# Substitutions in a minibinder against a phage gp6-like head-tail connector

The target is a phage gp6-like head-tail connector protein from Comamonadaceae. The site is a mostly helical surface where alanines and larger hydrophobic residues lie among polar and charged ones. All structures and binding changes here come from computational prediction, with nothing measured in the lab.

Target sequence: MTIISIEEARHHLRVEPDYPAEQVLPYLEGAESLAQRYLNRRVFATQAELDVARQSMVASLQTAAEARDDALEAARQVADCVAREMLTKQAHAIYADAVAEQRRVARGMVIEPHVRNGILLILGHLDENRETVARGISVADLPMGAIYFLRPSRVDWGI

Starting binder: SHLTEAEKAENKPESQALFFEIVKLIKEKAALDLKDPKDKARAEALQKEINALIQKNMPIWYETN

This is the structural model for those sequences.
Amino acid sequence: MTIISIEEARHHLRVEPDYPAEQVLPYLEGAESLAQRYLNRRVFATQAELDVARQSMVASLQTAAEARDDALEAARQVADCVAREMLTKQAHAIYADAVAEQRRVARGMVIEPHVRNGILLILGHLDENRETVARGISVADLPMGAIYFLRPSRVDWGI
Amino acid sequence: SHLTEAEKAENKPESQALFFEIVKLIKEKAALDLKDPKDKARAEALQKEINALIQKNMPIWYETN
């Protein structure tokens, strides 16, 4: 499920209303992912979706903690000390990722026109540069127009 | 890191899925009865698979951690 409808994405790209979804969806999802990484927050289409996500945070962290503890128990059964150490570190790293994701949900936002415009600009950029998408595009490579729209809603680390 | 932000984001779900598959195999092996010859053979096969998956993916885990 995307934040921006595929119909709206097709319209922005100036393609026909029945243009194949598989030709749009990966780029739309990529654009939304890049925008959220730049903002350092989850973006939701509606207030109801944001509320549900926030209400689910404790359960999500409990599930992640249980998965971590289960993985730590399995790691303790590995005789090779290097492999055991790596599995232990990975269990903790995955849990830390889950915590960071829930922090992005906690500071999440409902989409606003400027964020929508930023996402659509990224979508257009990715569509024009499909070969570059295959090689990967980082937040540092976002078009300046998209940064201009997104920056006012960005949550910086350690502020 | 030599990975782009997009590669890191794309690799994270796959890397986590692989990690939990390894956990599942370790637990499956731990549940076997090594006095049963079929279970002993299965445990040896599982250990080889576990080792191969860990070795294949350790460099990725070092780079992302």

The binder has two helices and 65 residues, so any higher residue number belongs to the target. Lower numbers are the binder's unless noted. Each variant is built on and compared with the parent sequence, meaning the best design up to that point.

## 1. F20I, I22V, Y62R

Phe20 rests against the target's Ala67 and Ile94, Ile22 grazes Leu87, and Tyr62 lies on Met86. In summary, the prediction is a setback.

Ile20 finds no steady partner, while Val22 and Arg62 keep the old contacts. The binder also shifts, so lost aromatic packing at position 20 is only one possible cause.

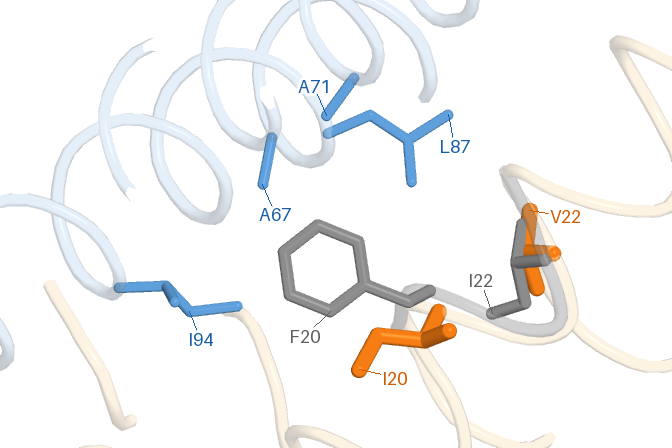
F20I and I22V near Ala67, Ala71, Leu87 and Ile94, with old side chains gray, new ones orange and target residues blue. Only one of the repeated predictions is pictured each time, with dashes for its possible hydrogen bonds; the text follows the consensus of the predictions, so the two can differ.

## 2. K56Q

Lys56, on the second helix, has no steady target contact. Set against the parent sequence, the variant is an equivalent binder in the prediction.

Gln56 makes no contact either, which may be why the change matters little, although the binder moves. The parent stays.

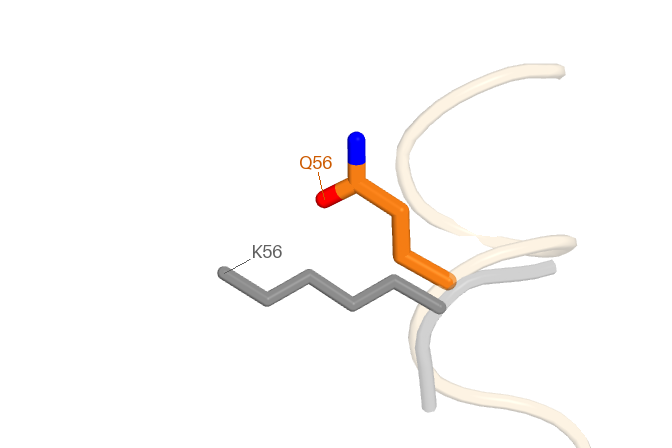
K56Q, with no target residue close enough to draw.

## 3. E7V, F19Y, V23I

Glu7 has no steady partner, Phe19 nestles among the target's Ala71, Leu87, Gln90, Ala91 and Ile94, and Val23 touches Ala71. This variant is predicted to bind as well as the parent, which is kept.

In a shifted arrangement, Tyr19 adds hydrogen bonds to the backbone of Leu87 and Ala91, Ile23 also reaches Ala74, and Val7 brushes the target's Arg37. Extra contacts need not add up to a gain.

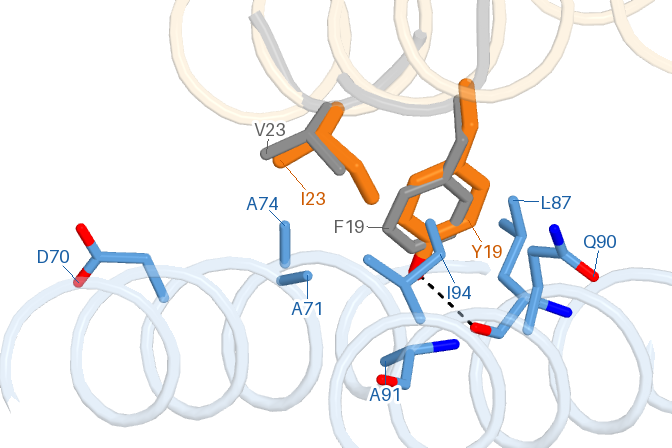
F19Y and V23I beside the target's Ala71, Ala74, Leu87 and Ala91.

## 4. A30I

Ala30, on the first helix, only skims the target's Gln77. Predicted affinity comes out flat.

Ile30 makes fuller contact with Gln77, but a hydrocarbon against this polar side chain apparently earns little. The substitution is not kept.

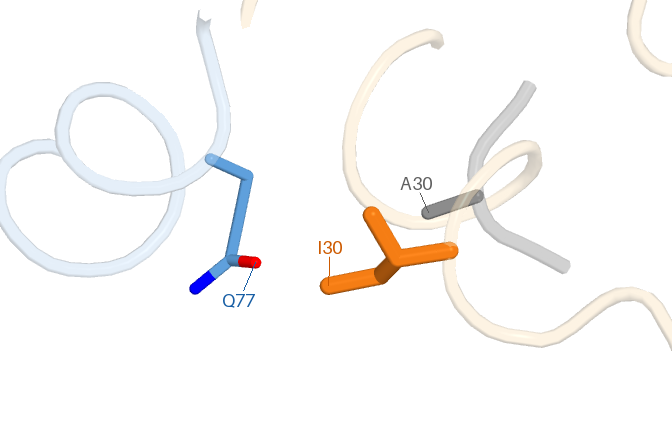
A30I next to the target's Gln77.

## 5. A30K, P37E, N51S

Ala30 again starts from its slight contact with Gln77, while Pro37 and Asn51 have no steady partners. With these substitutions, the complex is expected to be more stable, and all three enter the parent sequence.

Lys30 forms a salt bridge with the target's Glu73 and lies along Gln77. The binder resettles, bringing Val23 to Ala74, Ile26 to Gln77 and Trp61 to Met86. Charge pairing is an attractive explanation, but Glu37 and Ser51, though off the interface, may contribute.

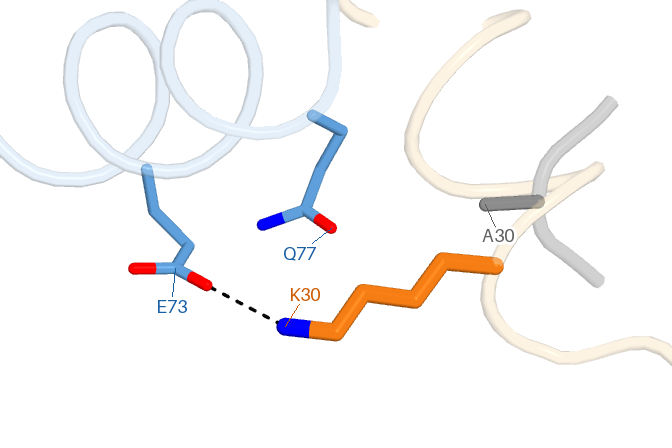
A30K with the target's Glu73 and Gln77.

## 6. K56Q

Lys56 has no steady partner in the new parent either. This time the computed verdict is a setback.

Gln56 stays off the target, but Lys30 trades its Glu73 salt bridge for a hydrogen bond to Gln77, and Asn65 meets Lys89. The effect is presumably indirect and dependent on the background, since the same substitution was neutral earlier.

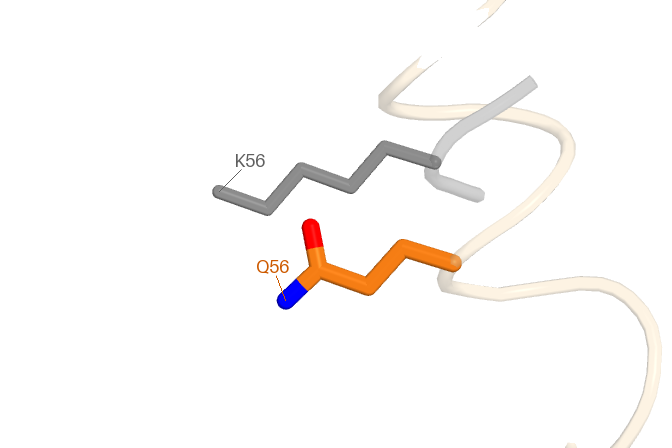
K56Q, with no target residue within drawing range.

## 7. F19N, F20P, I22E

Phe19 fills its hydrophobic patch, Phe20 touches the target's Ile94, and Ile22 touches Leu87. Set against the parent, this is a far weaker predicted binder.

No reliable bound arrangement emerges. Polar groups replace nonpolar packing and proline tends to break helices, so any of the three could be responsible.

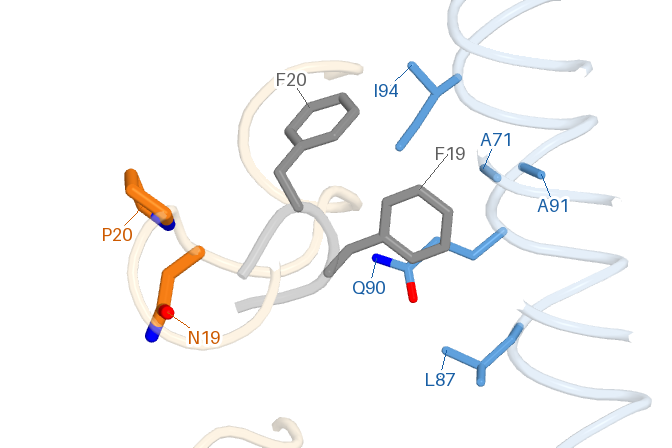
F19N and F20P laid onto the parent's pose, near the target's Ala71, Leu87 and Ile94.

## 8. F19Y, I26F, Y62H

Phe19 occupies the same patch, Ile26 contacts the target's Ala74 and Gln77, and Tyr62 covers Met86. The variant is modelled as a worse binder than the parent.

Tyr19 keeps its neighbors and Phe26 adds Glu73, but His62 leaves the target. Gln16 and Phe20 lose Ile94, and Val23 loses Ala74. Bulkier rings may disturb the first helix's fit, though no substitution is isolated here.

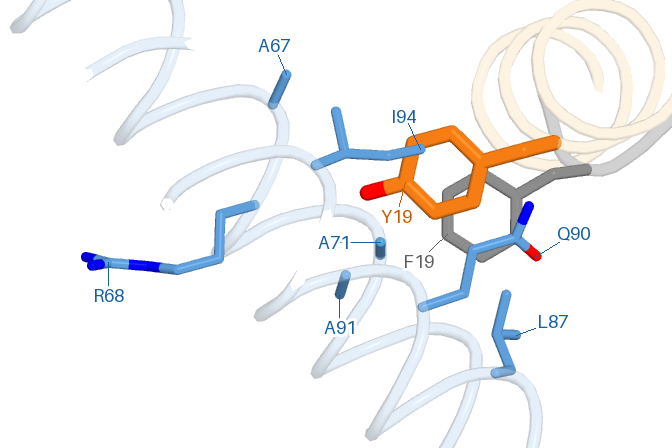
F19Y among target residues including Ala71, Leu87, Gln90, Ala91 and Ile94.

## 9. M58R

Met58, on the second helix, leans on the target's Met86. Predicted affinity goes up, and Arg58 joins the parent sequence.

Arginine's long aliphatic stem can stand in for methionine, and the Met86 contact survives. The new contacts appear in the binder's N-terminal loop: Ala6 meets His92, and Asn11 lies against Ala93 and hydrogen-bonds to its backbone. These may account for the gain, but how Arg58 encourages them is unclear.

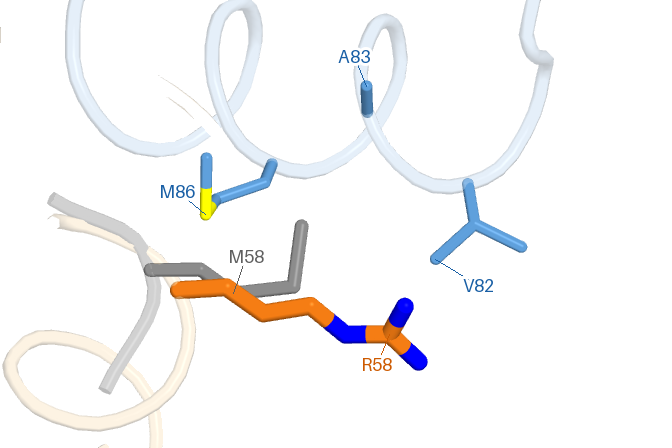
M58R near the target's Val82, Ala83 and Met86.

## 10. S15Y, I54F, N57H

Ser15 and Asn57 both hydrogen-bond to the target's Gln90, and Ile54 sits against Val78 and Ala83. If the binder acquires these substitutions, the complex is expected to be far less stable.

The prediction cannot place the binder with confidence. Three larger rings may crowd the interface and disrupt the bonding around Gln90.

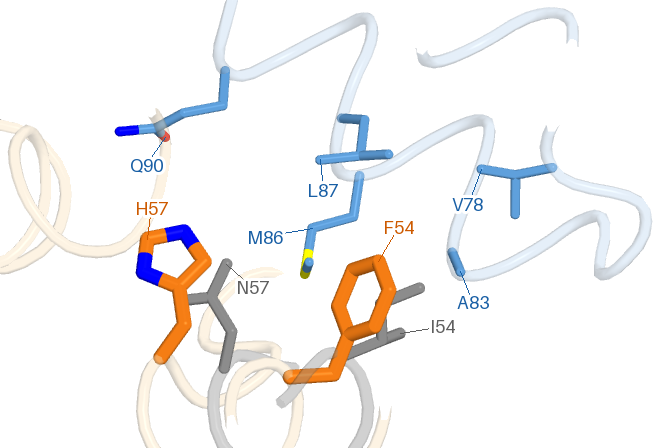
I54F and N57H near the target's Val78, Ala83 and Gln90.

## 11. Q16M

Gln16 rests on the target's Ile94. Overall, Q16M is a predicted setback.

Met16 keeps that contact, while Ala6 loses His92 and Trp61 gains Ala93. Methionine looks like a natural partner for isoleucine, and the local contacts do not explain the decline.

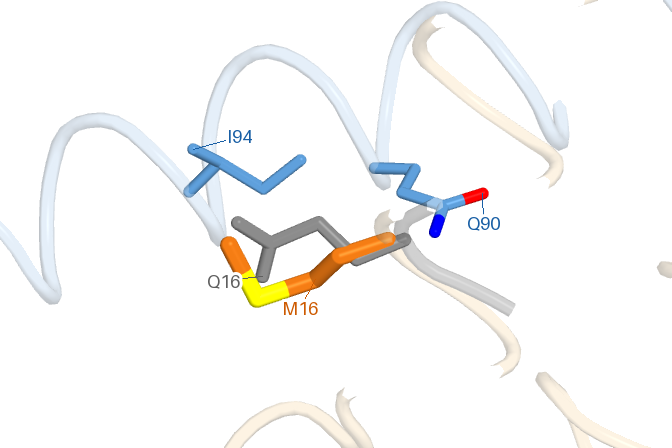
Q16M beside the target's Gln90 and Ile94.

## 12. S15N

Ser15 hydrogen-bonds to the target's Gln90, with backbone as well as side-chain bonding involved. Next to the parent, the variant is computed to bind much more weakly.

Asn15 has no steady contact, and Ala6 comes off His92. Asparagine can hydrogen-bond too, so serine's short reach and geometry probably matter beyond polarity alone.

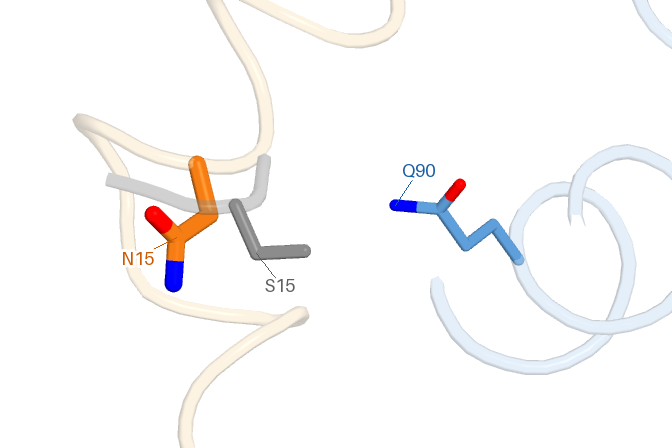
S15N and the target's Gln90.

## 13. F19M, V23A, K27R

Phe19 sits in its patch, Val23 covers the target's Ala71 and Ala74, and Lys27 pairs with Asp70. This variant is a far worse predicted binder than the parent.

No dependable complex is modelled. Arginine preserves the charge, so the reduced packing at 19 and 23 is the likelier cause, though the effects cannot be separated.

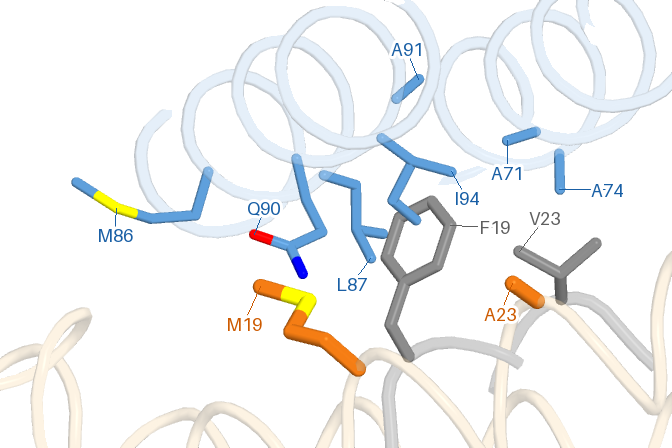
F19M and V23A facing the target's Ala71, Ala74, Leu87 and Ile94.

## 14. F19Y

Phe19, touching Ala71, Leu87, Gln90, Ala91 and Ile94, is now the only residue changed. Predicted affinity goes down.

Tyr19 loses Leu87, and the loop contacts with His92 and Ala93 disappear, although Lys12 gains a salt bridge to Asp97. The hydroxyl may fit poorly in this largely nonpolar spot. In variant 3, where the outcome was neutral, it had backbone partners and accompanying substitutions.

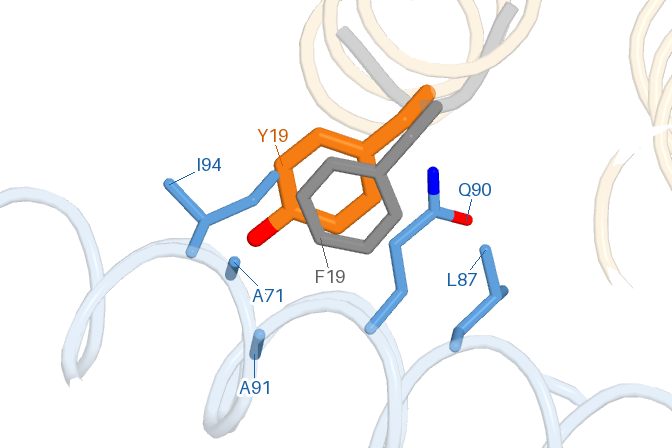
F19Y with the target's Ala71, Leu87, Gln90, Ala91 and Ile94.

## 15. K30Y

Lys30 holds the salt bridge to the target's Glu73. With tyrosine here, the modelled complex is much less stable.

Tyr30 lies against Gln77 and hydrogen-bonds to its backbone, but the binder moves and its loop releases His92 and Ala93. Together with the neutral A30I, this suggests that positive charge near Glu73 is worth more than bulk against Gln77.

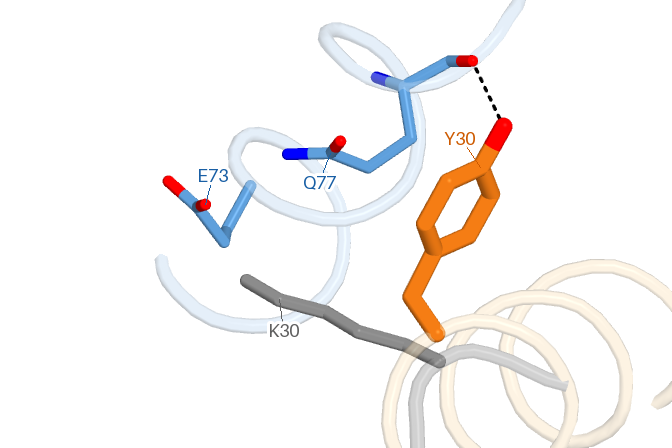
K30Y near the target's Glu73 and Gln77.

## 16. A6Q, F20L, I26T

Ala6 touches the target's His92, Phe20 touches Ile94, and Ile26 spans Ala74 and Gln77. The prediction for this set is a large setback.

Gln6 and Leu20 have no steady partners, and Thr26 keeps only Ala74. The binder slides, and a new salt bridge from Arg58 to Asp80 apparently cannot offset the thinner packing.

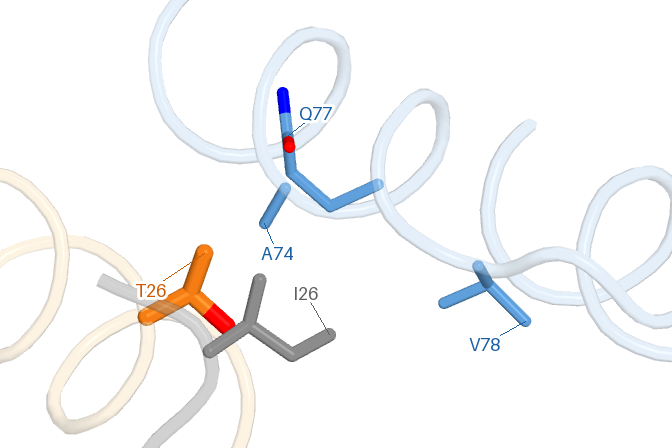
I26T beside the target's Ala74, Gln77 and Val78.

## 17. N11R, V23A, N57D

Asn11 hydrogen-bonds to the target's Ala93 backbone and Asp97, Val23 covers Ala71 and Ala74, and Asn57 bonds to Gln90. Set against the parent, the variant is predicted to bind far more weakly.

There is no trustworthy placement to inspect. V23A also appeared in variant 13, which makes it a suspect, but two hydrogen-bonding residues change with it.

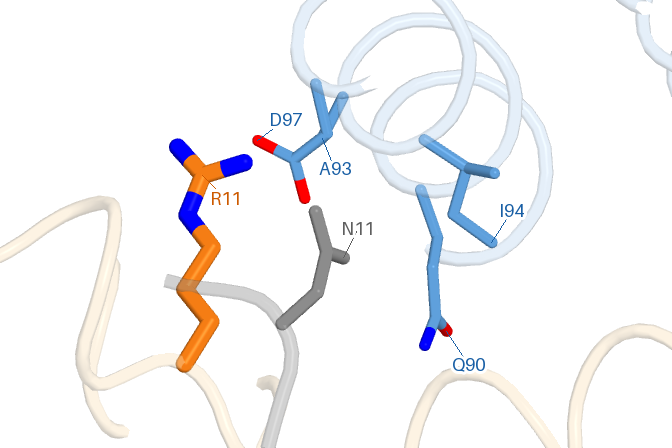
N11R laid onto the parent's pose, near the target's Ala93 and Asp97.

## 18. S15A

Ser15, the hydrogen-bonding partner of Gln90, loses just its hydroxyl. The result is a far worse binder than the parent in the model.

Ala15 only brushes Gln90, and the loop lets go of His92 and Ala93, while Lys12 pairs with Asp97. Since alanine is small and suits a helix, the missing hydroxyl is a likelier cause than crowding.

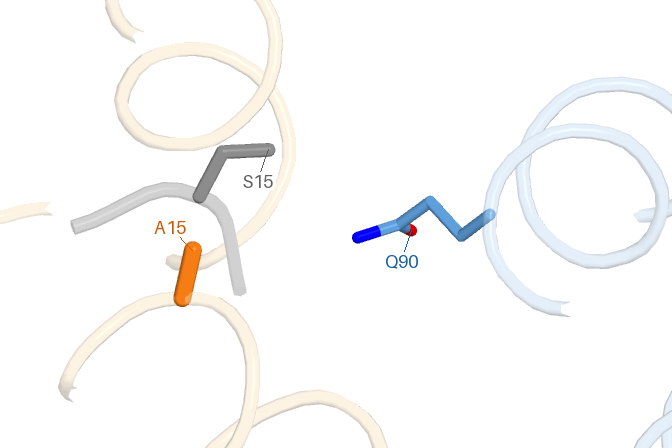
S15A next to the target's Gln90.

## 19. S15L, N57H, R58Y

Ser15 and Asn57 bond to the target's Gln90, and Arg58 lies on Met86. Predicted affinity drops sharply.

Leu15 retains only the backbone hydrogen bond. His57 still bonds to Gln90 and adds Met86, and Tyr58 covers Val82 and Met86, yet the loop again loses His92 and Ala93. This fits the other Ser15 replacements, although removing Arg58 may also contribute.

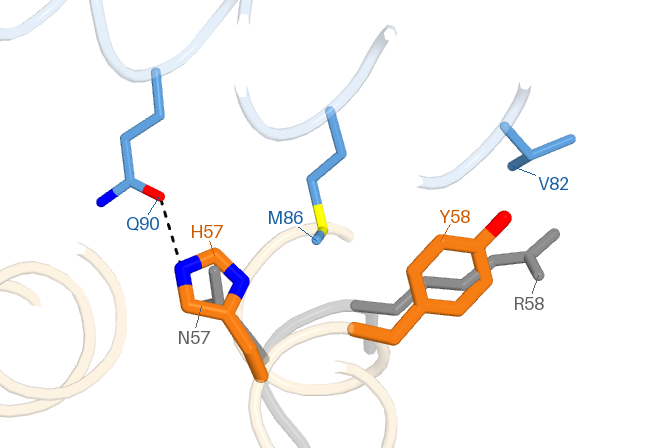
N57H and R58Y with the target's Val82, Met86 and Gln90.

## The best design and what the target wants

The best design is variant 9, carrying A30K, P37E, N51S and M58R. It is predicted to bind far better than the starting design, with a confidently modelled interface.

Final binder: SHLTEAEKAENKPESQALFFEIVKLIKEKKALDLKDEKDKARAEALQKEISALIQKNRPIWYETN

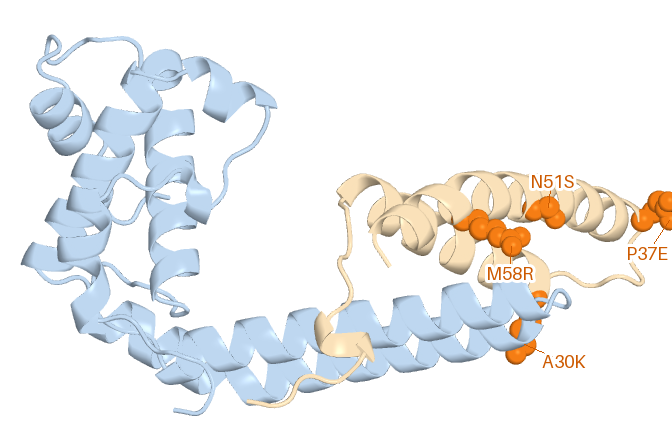
The final complex, with the target pale blue, the binder pale orange and side chains that differ from the start as orange spheres.

The predictions favor a nonpolar face on the binder's first helix. Phenylalanine at 19 sits among the target's Ala71, Leu87, Ala91 and Ile94, supported by Phe20, Ile22, Val23 and Ile26, although those four were only changed in combinations. On the second helix, Ile54 meets Val78 and Ala83, while Arg58, Trp61 and Tyr62 gather around Met86. Arginine is favored over methionine at 58.

Around that core, the predictions favor well-matched polar groups. The clearest is the small hydroxyl of Ser15 at the target's Gln90, which Asn57 also bonds to. Lys27 and Lys30 supply positive charge for Asp70 and Glu73. In the loop, Ala6, Glu7 and Asn11 reach His92, Arg103 and Ala93 respectively, and the His92 contact vanishes in many of the weaker predicted binders.

The changes to avoid, on these predictions, are replacing Ser15, putting tyrosine at 19 or 30, putting methionine at 16, and shrinking or polarizing several core residues together. Even a position off the interface, such as 56, needs rechecking whenever the parent sequence changes.